The binder covered a patch on UPF0310 protein ENG66_05495, from Archaea, where nonpolar strand residues and a short stretch of helix lay among loops carrying arginines, glycines and a tyrosine. It was a helical minibinder of 73 residues, making most of its contacts through its second helix. All structures and outcomes here are a model's predictions, untested by experiment.

Target sequence: MDYWLCVTNQDNWRVVVSRGIWGVSERFRRSIELVKPGDKLVFYLVQEKHEGELVPSRVVGVMSVVSEPFVDKRKIFKPAGSAGEEIFPYRVRVKKELIPKGWVEFKPLVDKLKFIKNKQYWTGALRRAMVKIPKEDYELLVQELKKVS

Starting binder sequence: SKELKELKKFFRESVAEDDDDPQDLYFFMYIFFAENGYLDEFEEAVKEGKPKTPEEFMKVFDSLMDRLIAENQ

Modelled complex:
């Protein structure tokens, strides 16, 4: 059983929850090809500006993988930013495991997360849409998510 | 702006000289600027520069970072 941090935004998190599908682009195909049924996906949302207010980077939930990887080019996702991709054709089916009412601010956790080697440049650990994380980091994130349930 | 100079250095060191897909660089830059509070400036610079190649994306990154460093010295 492997544990993954998935990097996305609020709009595409809504798609993941509503459609039960997570998707990545060609350049992250190698990562999603390692995903198998029973793996856990923890979802991280980038810092966003909503109605002039900054919403900090945050952890929002856990989904369980329920399919092998597959390819689907149907447009269900929205591009992040003006130059972003929108199809994300390399996909897995997921089901809800833990979706709390609130969310957990990410930055205060950085010093505690083992997968983040450079604490000053922690965004460097998030350069991929999917990052495999150690079980200890997964458990920390789950504990924090349960506090905002 | 010592922190911004260090962040620029870290970002550039993390980009391999023989990569990348321009969409990889856009993704990395999007997260980098979003998490440092400069997403609006980055998206404006992308709109103006209309980068297509990795080299063009790096020029946009360098130009914006140099401006931000100068403004925050």
């Amino acid at each position: 059983m492997d544990y993954w941090l998935c990097v996305t935004n609020q709009d595409n998190w809504r798609v993941v929850v509503s459609r039960g599908i997570w998707g990545v682009s060609e350049r992250f195909r190698r990562s999603i090809e390692l995903v198998k049924p029973g793996d856990k996906l923890v979802f991280y949302l980038v810092q966003e500006k909503h109605e002039g207010e900054l919403v900090p980077s945050r952890v929002v939930g856990v989904m369980s993988v329920v399919s092998e990887p597959f390819v689907d080019k149907r447009k269900i996702f929205k591009p992040a930013g003006s130059a972003g991709e929108e199809i994300f054709p390399y996909r897995v089916r997921v089901k809800k495991e833990l979706i709390p009412k609130g969310w957990v601010e990410f930055k205060p956790l950085v010093d505690k997360l083992k997968f983040i080697k450079n604490k000053q440049y922690w965004t460097g650990a998030l350069r991929r849409a999917m990052v495999k994380i150690p079980k200890e980091d997964y458990e920390l994130l789950v504990q924090e998510l349960k506090k905002v349930s | 702006s010592k922190e911004l100079k260090e962040l620029k250095k870290f970002f550039r060191e993390s980009v391999a000289e023989d990569d990348d897909d321009p969409q990889d660089l856009y993704f990395f830059m999007y997260i980098f600027f979003a998490e440092n509070g400069y997403l609006d400036e980055f998206e404006e610079a992308v709109k103006e520069g209309k980068p297509k190649t990795p080299e063009e994306f790096m020029k946009v990154f360098d130009s914006l970072m140099d401006r931000l460093i100068a403004e925050n010295q």

The first mutant, Q23N with Y30L, was favored by the calculation over the starting design. Both substitutions shortened side chains on helix 2. Q23 had reached target R27, E85 and the A83 backbone, whereas N23 rested against target A83. L30 gave up the tyrosine's packing on target A80 and G81 and only grazed V46. Elsewhere, binder D18 gained a salt bridge to target R27, and binder F27 met target T8. The smaller residues may have let the helix settle differently, and both were kept.

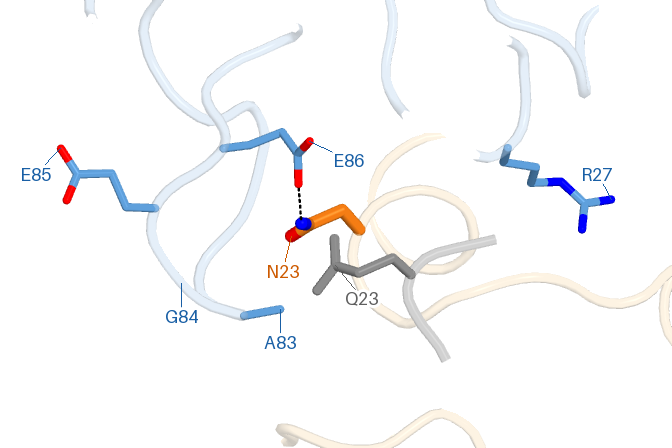
Q23N beside target R27, A83 and E85, with the old side chain gray, the new one orange and target residues blue. Only one of the repeated predictions is pictured each time, with dashes for its possible hydrogen bonds; the text goes by what most predictions agree on, which may be fewer bonds.

Adding A34M and E35Y was predicted to weaken binding sharply. In helix 2, the A34 backbone had hydrogen-bonded to target Q47, while E35 had bonded to target S57 and K107 and lain against W122 and T123. The mutant could not be placed reliably, so crowding by the larger side chains remained a guess.

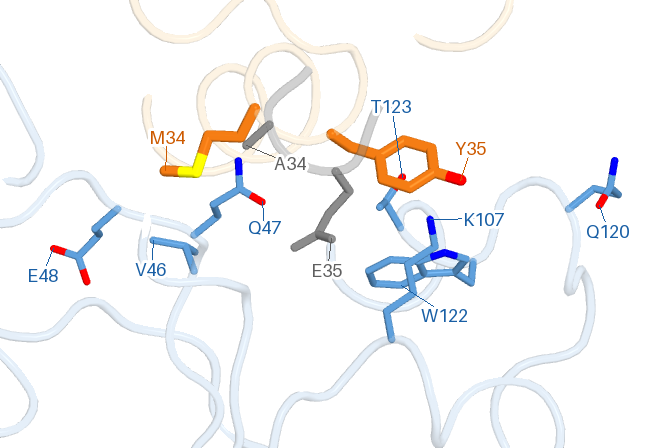
A34M and E35Y near target Q47, K107, W122 and T123.

The calculation strongly disfavored P22S, D24K and E35P together, and gave no dependable pose. D24K put a positive charge where the binder had formed a salt bridge with target R27. E35P removed a hydrogen-bonding carboxylate and introduced a residue that tends to break helices. Either could have mattered, as could the change at P22, which had only brushed target A83.

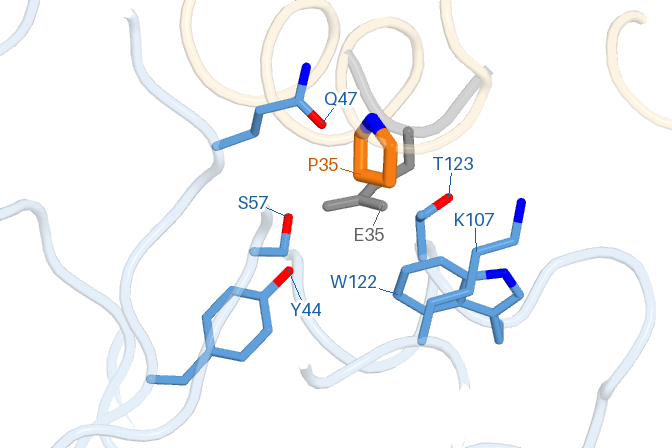
E35P among target Y44, S57, K107 and W122.

S14D with D20F was predicted to strengthen binding, and this became the best design so far. On helix 1, D14 kept the serine's hydrogen bond to target Y121 and its contact with R127, and added packing against Y121. In the following loop, F20 lay against target R27 and R127, replacing the aspartate's salt bridges. An aromatic face can suit arginine's flat guanidinium group, though neither substitution was tested alone.

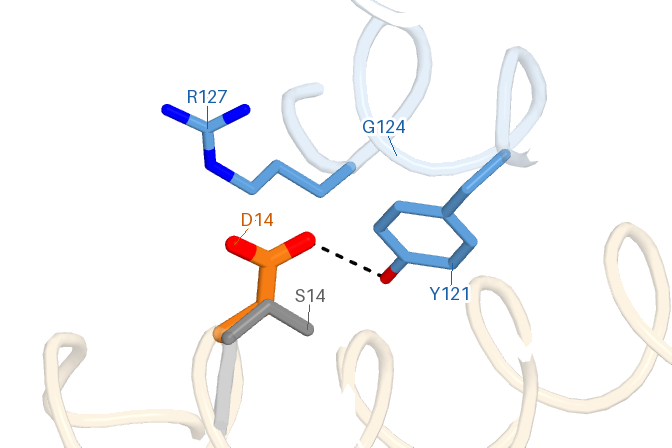
S14D with target Y121, G124 and R127.

E6K, F10Y and L30H came next and were favored as a set. On helix 2, H30 packed against target V46, which the leucine had hardly reached, and hydrogen-bonded to the target Q47 backbone. On helix 1, K6 stayed at the fringe of target Q120, and Y10 preserved the ring contact with target Y121. The histidine offered the most visible explanation, but its share was not isolated. All three were carried forward.

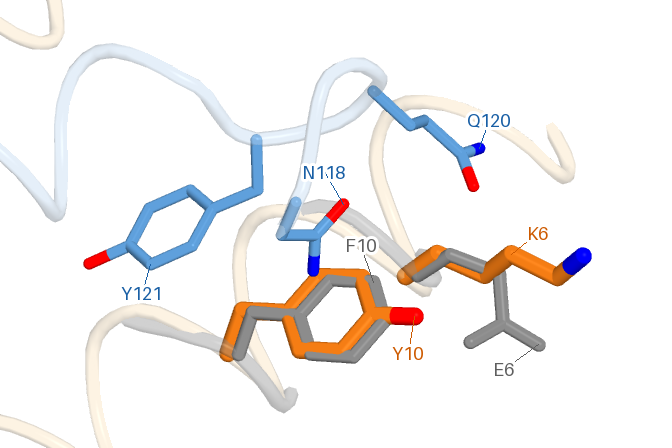
F10Y and E6K alongside target N118, Q120 and Y121.

Predicted binding was much weaker with F27M and A34I. The F27 ring on helix 2 had nestled among target V7, T8, V46 and A80, of which methionine reached only A80. I34 still touched target Q47 but lost the backbone hydrogen bond, and binder H30 lost its hold on target V46 and Q47. A flexible chain may have filled the pocket poorly, or the branched isoleucine may have displaced the helix.

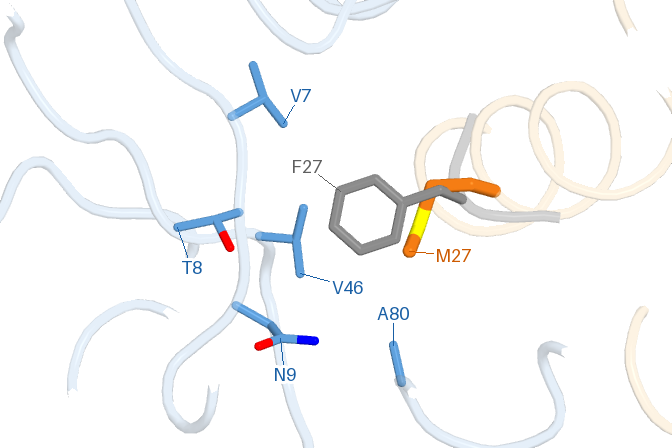
F27M amid target V7, T8, V46 and A80.

F11Y with F20L was disfavored. Y11 on helix 1 packed against target Y121 and R127, where phenylalanine had only skimmed Y121, but L20 lost the loop's contact with target R27. The added packing perhaps failed to make up for the missing ring at binder position 20.

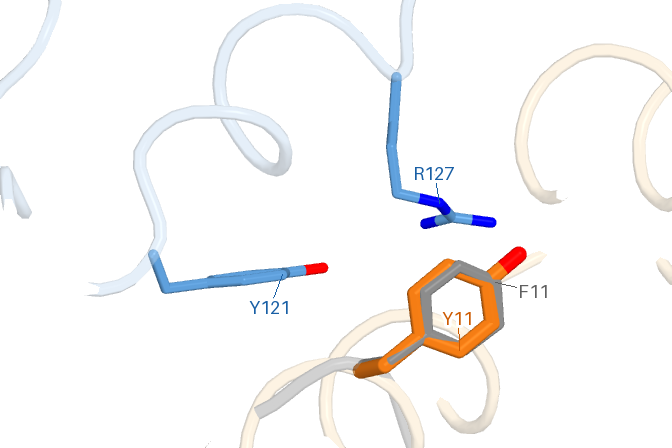
F11Y next to target Y121 and R127.

The pair F20Y and P22L was predicted to weaken binding. Y20 still lay on target R27, and L22, at the start of helix 2, made fuller contact with target A83. Nearby, binder N23 moved its hydrogen bond from the target backbone at A83 to A80, and binder Y26 left target S82. These shifts did not clearly explain the result.

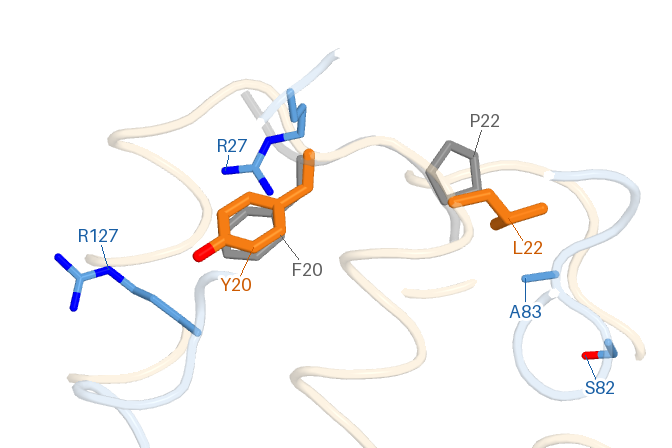
F20Y and P22L with target R27, S82, A83 and R127.

The calculation disfavored the mutant carrying F20K, I31H and K52E. I31 on helix 2 had sat against target V46, T123 and L126. H31 kept those neighbors and added a hydrogen bond to target Y44, but burying a polar ring there may have carried a cost. In the loops, K20 lost target R27, plausibly through charge repulsion, and E52 lost a marginal contact with target A83.

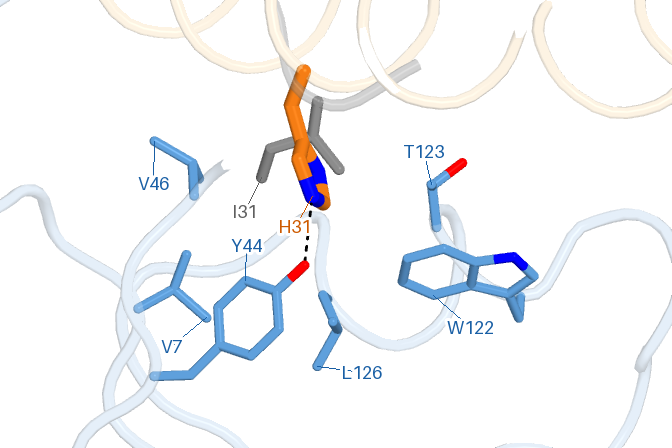
I31H among target Y44, V46, T123 and L126.

With D14E and K52R, binding was predicted to weaken. The longer E14 formed a salt bridge with target R127 but gave up both the hydrogen bond and the packing with target Y121. R52 made no lasting contact, and binder F27 slipped off target V7. The new charge pair apparently did not offset the other changes.

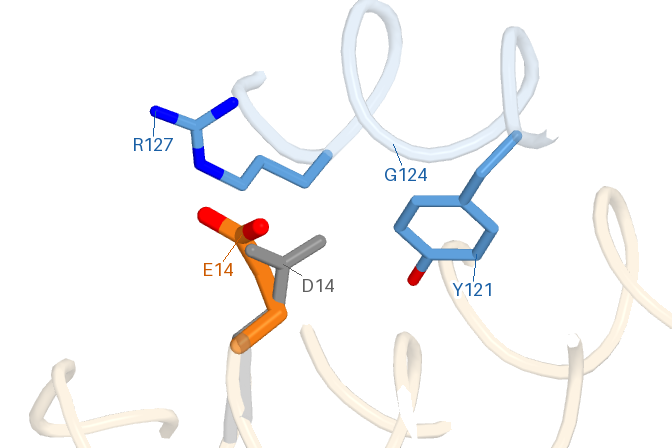
D14E beside target Y121, G124 and R127.

D21F with F32W was heavily disfavored. In the loop, F21 gained packing on target E26 and R27. On helix 2, however, W32 lost the phenylalanine's contact with target Y121 and only grazed T123, while binder F27 lost target V7. The indole may have been too large for its site, although removing an acid near target R27 could also have contributed.

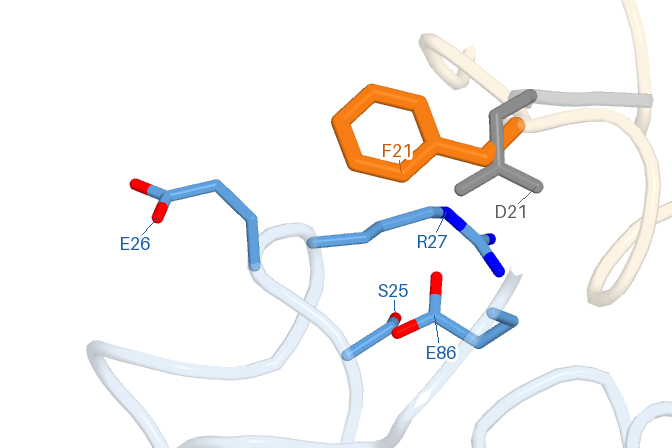
D21F near target S25, E26, R27 and E86.

F20I and E35T were predicted to weaken binding greatly, and the model could not settle on a pose. Isoleucine removed the ring that had lain on target R27, and threonine was probably too short to reach target S57 as glutamate had. Tyrosine, proline and threonine at binder position 35 had each accompanied an unreliable pose, suggesting a need for glutamate, though each came with other substitutions.

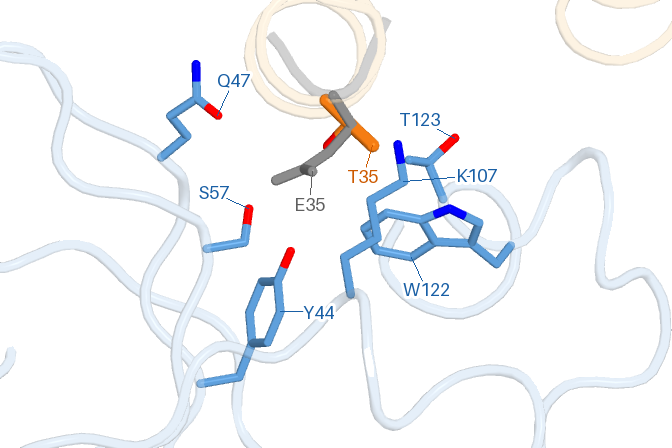
E35T with target S57, K107, W122 and T123.

The combination of K6T, F20A and F28E was strongly disfavored. T6 remained peripheral to target Q120, and A20 no longer reached target R27. Binder F28 on helix 2 had covered target G124 and R127; E28 left G124 and formed salt bridges with target R27 and R127. Meanwhile binder D18 lost its bridges to target R27 and R128, so the new acid may have displaced existing charge pairs while sacrificing nonpolar surface.

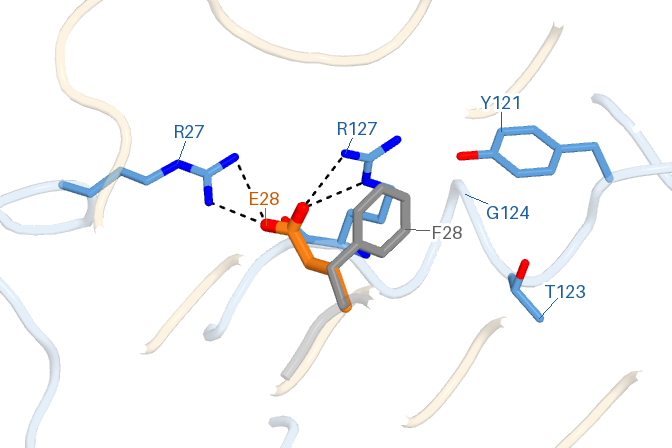
Binder F28E among target R27, G124 and R127.

Pairing D14E with P51D brought a large predicted weakening of binding. E14 again bridged to target R127 and lost the hydrogen bond to target Y121, this time staying packed against its ring. D51 touched target A83, but binder N23, Y26 and H30 lost contacts with target A83, S82 and V46, respectively. Removing the proline may have loosened its loop and disturbed helix 2.

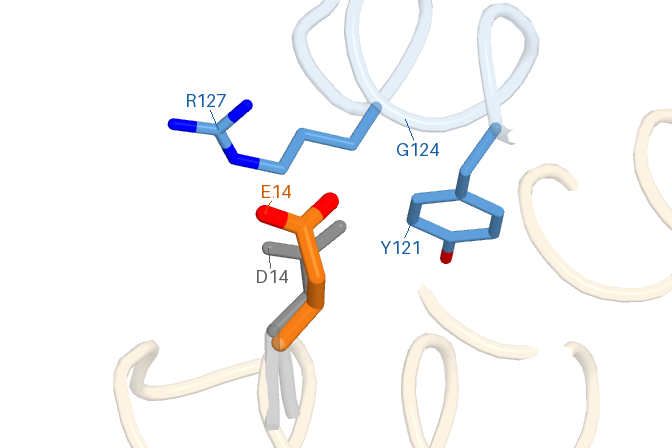
D14E shown with target Y121 and R127.

D21W, D24T and D40Q were disfavored by the calculation. W21 gained packing against target R27. T24 stayed against target R27 and F28 without the aspartate's salt bridge, and Q40 on helix 3 exchanged a salt bridge with target K49 for a hydrogen bond. Taking three acids away from a basic surface plausibly cost more than the tryptophan supplied.

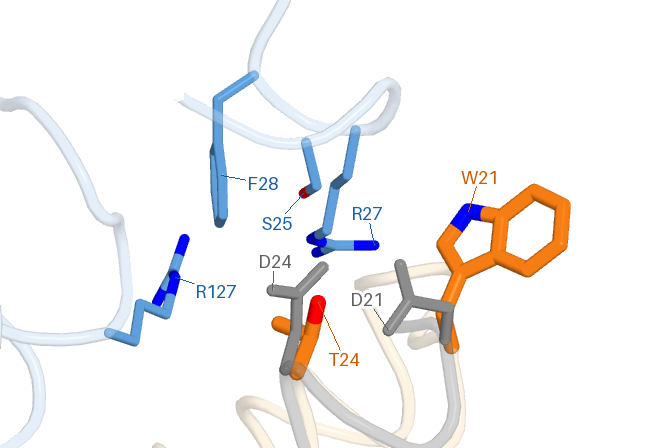
D24T and D21W near target S25, R27 and F28.

D24L with Y26M, both on helix 2, was expected to weaken binding. Like threonine, L24 retained packing on target R27 and F28 but could not pair with the arginine's charge. M26 scarcely reached target G81, where the tyrosine ring had lain across G81 and S82. Either loss could have accounted for the outcome.

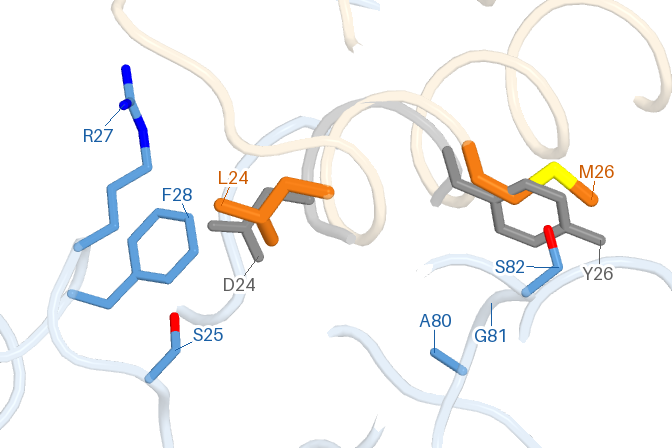
D24L and Y26M with target R27, F28, G81 and S82.

The best design overall combined Q23N, S14D, D20F, E6K and F10Y with histidine at position 30, reached by way of leucine. The calculation favored it strongly over the start and modelled its interface with confidence.

Final binder sequence: SKELKKLKKYFREDVAEDDFDPNDLYFFMHIFFAENGYLDEFEEAVKEGKPKTPEEFMKVFDSLMDRLIAENQ

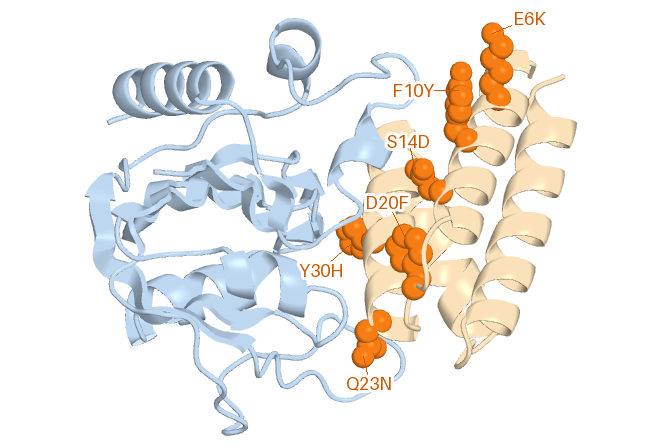
The whole final complex, with the target pale blue, the binder pale orange and side chains that differ from the start as orange spheres.

Because substitutions came in groups, the preferences at single positions remained inferences. The predictions favored a nonpolar core on binder helix 2: F27 against target V7, T8, V46 and A80, I31 against target V46 and L126, and rings at binder positions 26, 28 and 32 lying on target G81, R127 and Y121, respectively. Beside this core, they favored binder H30 and a small A34 bonding to target Q47, and especially binder E35 reaching target S57. Around the rim, they favored a short N23 by the target A83 backbone, D14 bonding to target Y121, F20 on target R27, and acids at binder positions 18, 24 and 40 for target R27, R128 and K49. The changes to avoid, by these predictions, were replacing binder E35, enlarging A34 or F32, removing the charge of D24, and trading aromatic packing or the D14 hydrogen bond for a flexible chain or another salt bridge.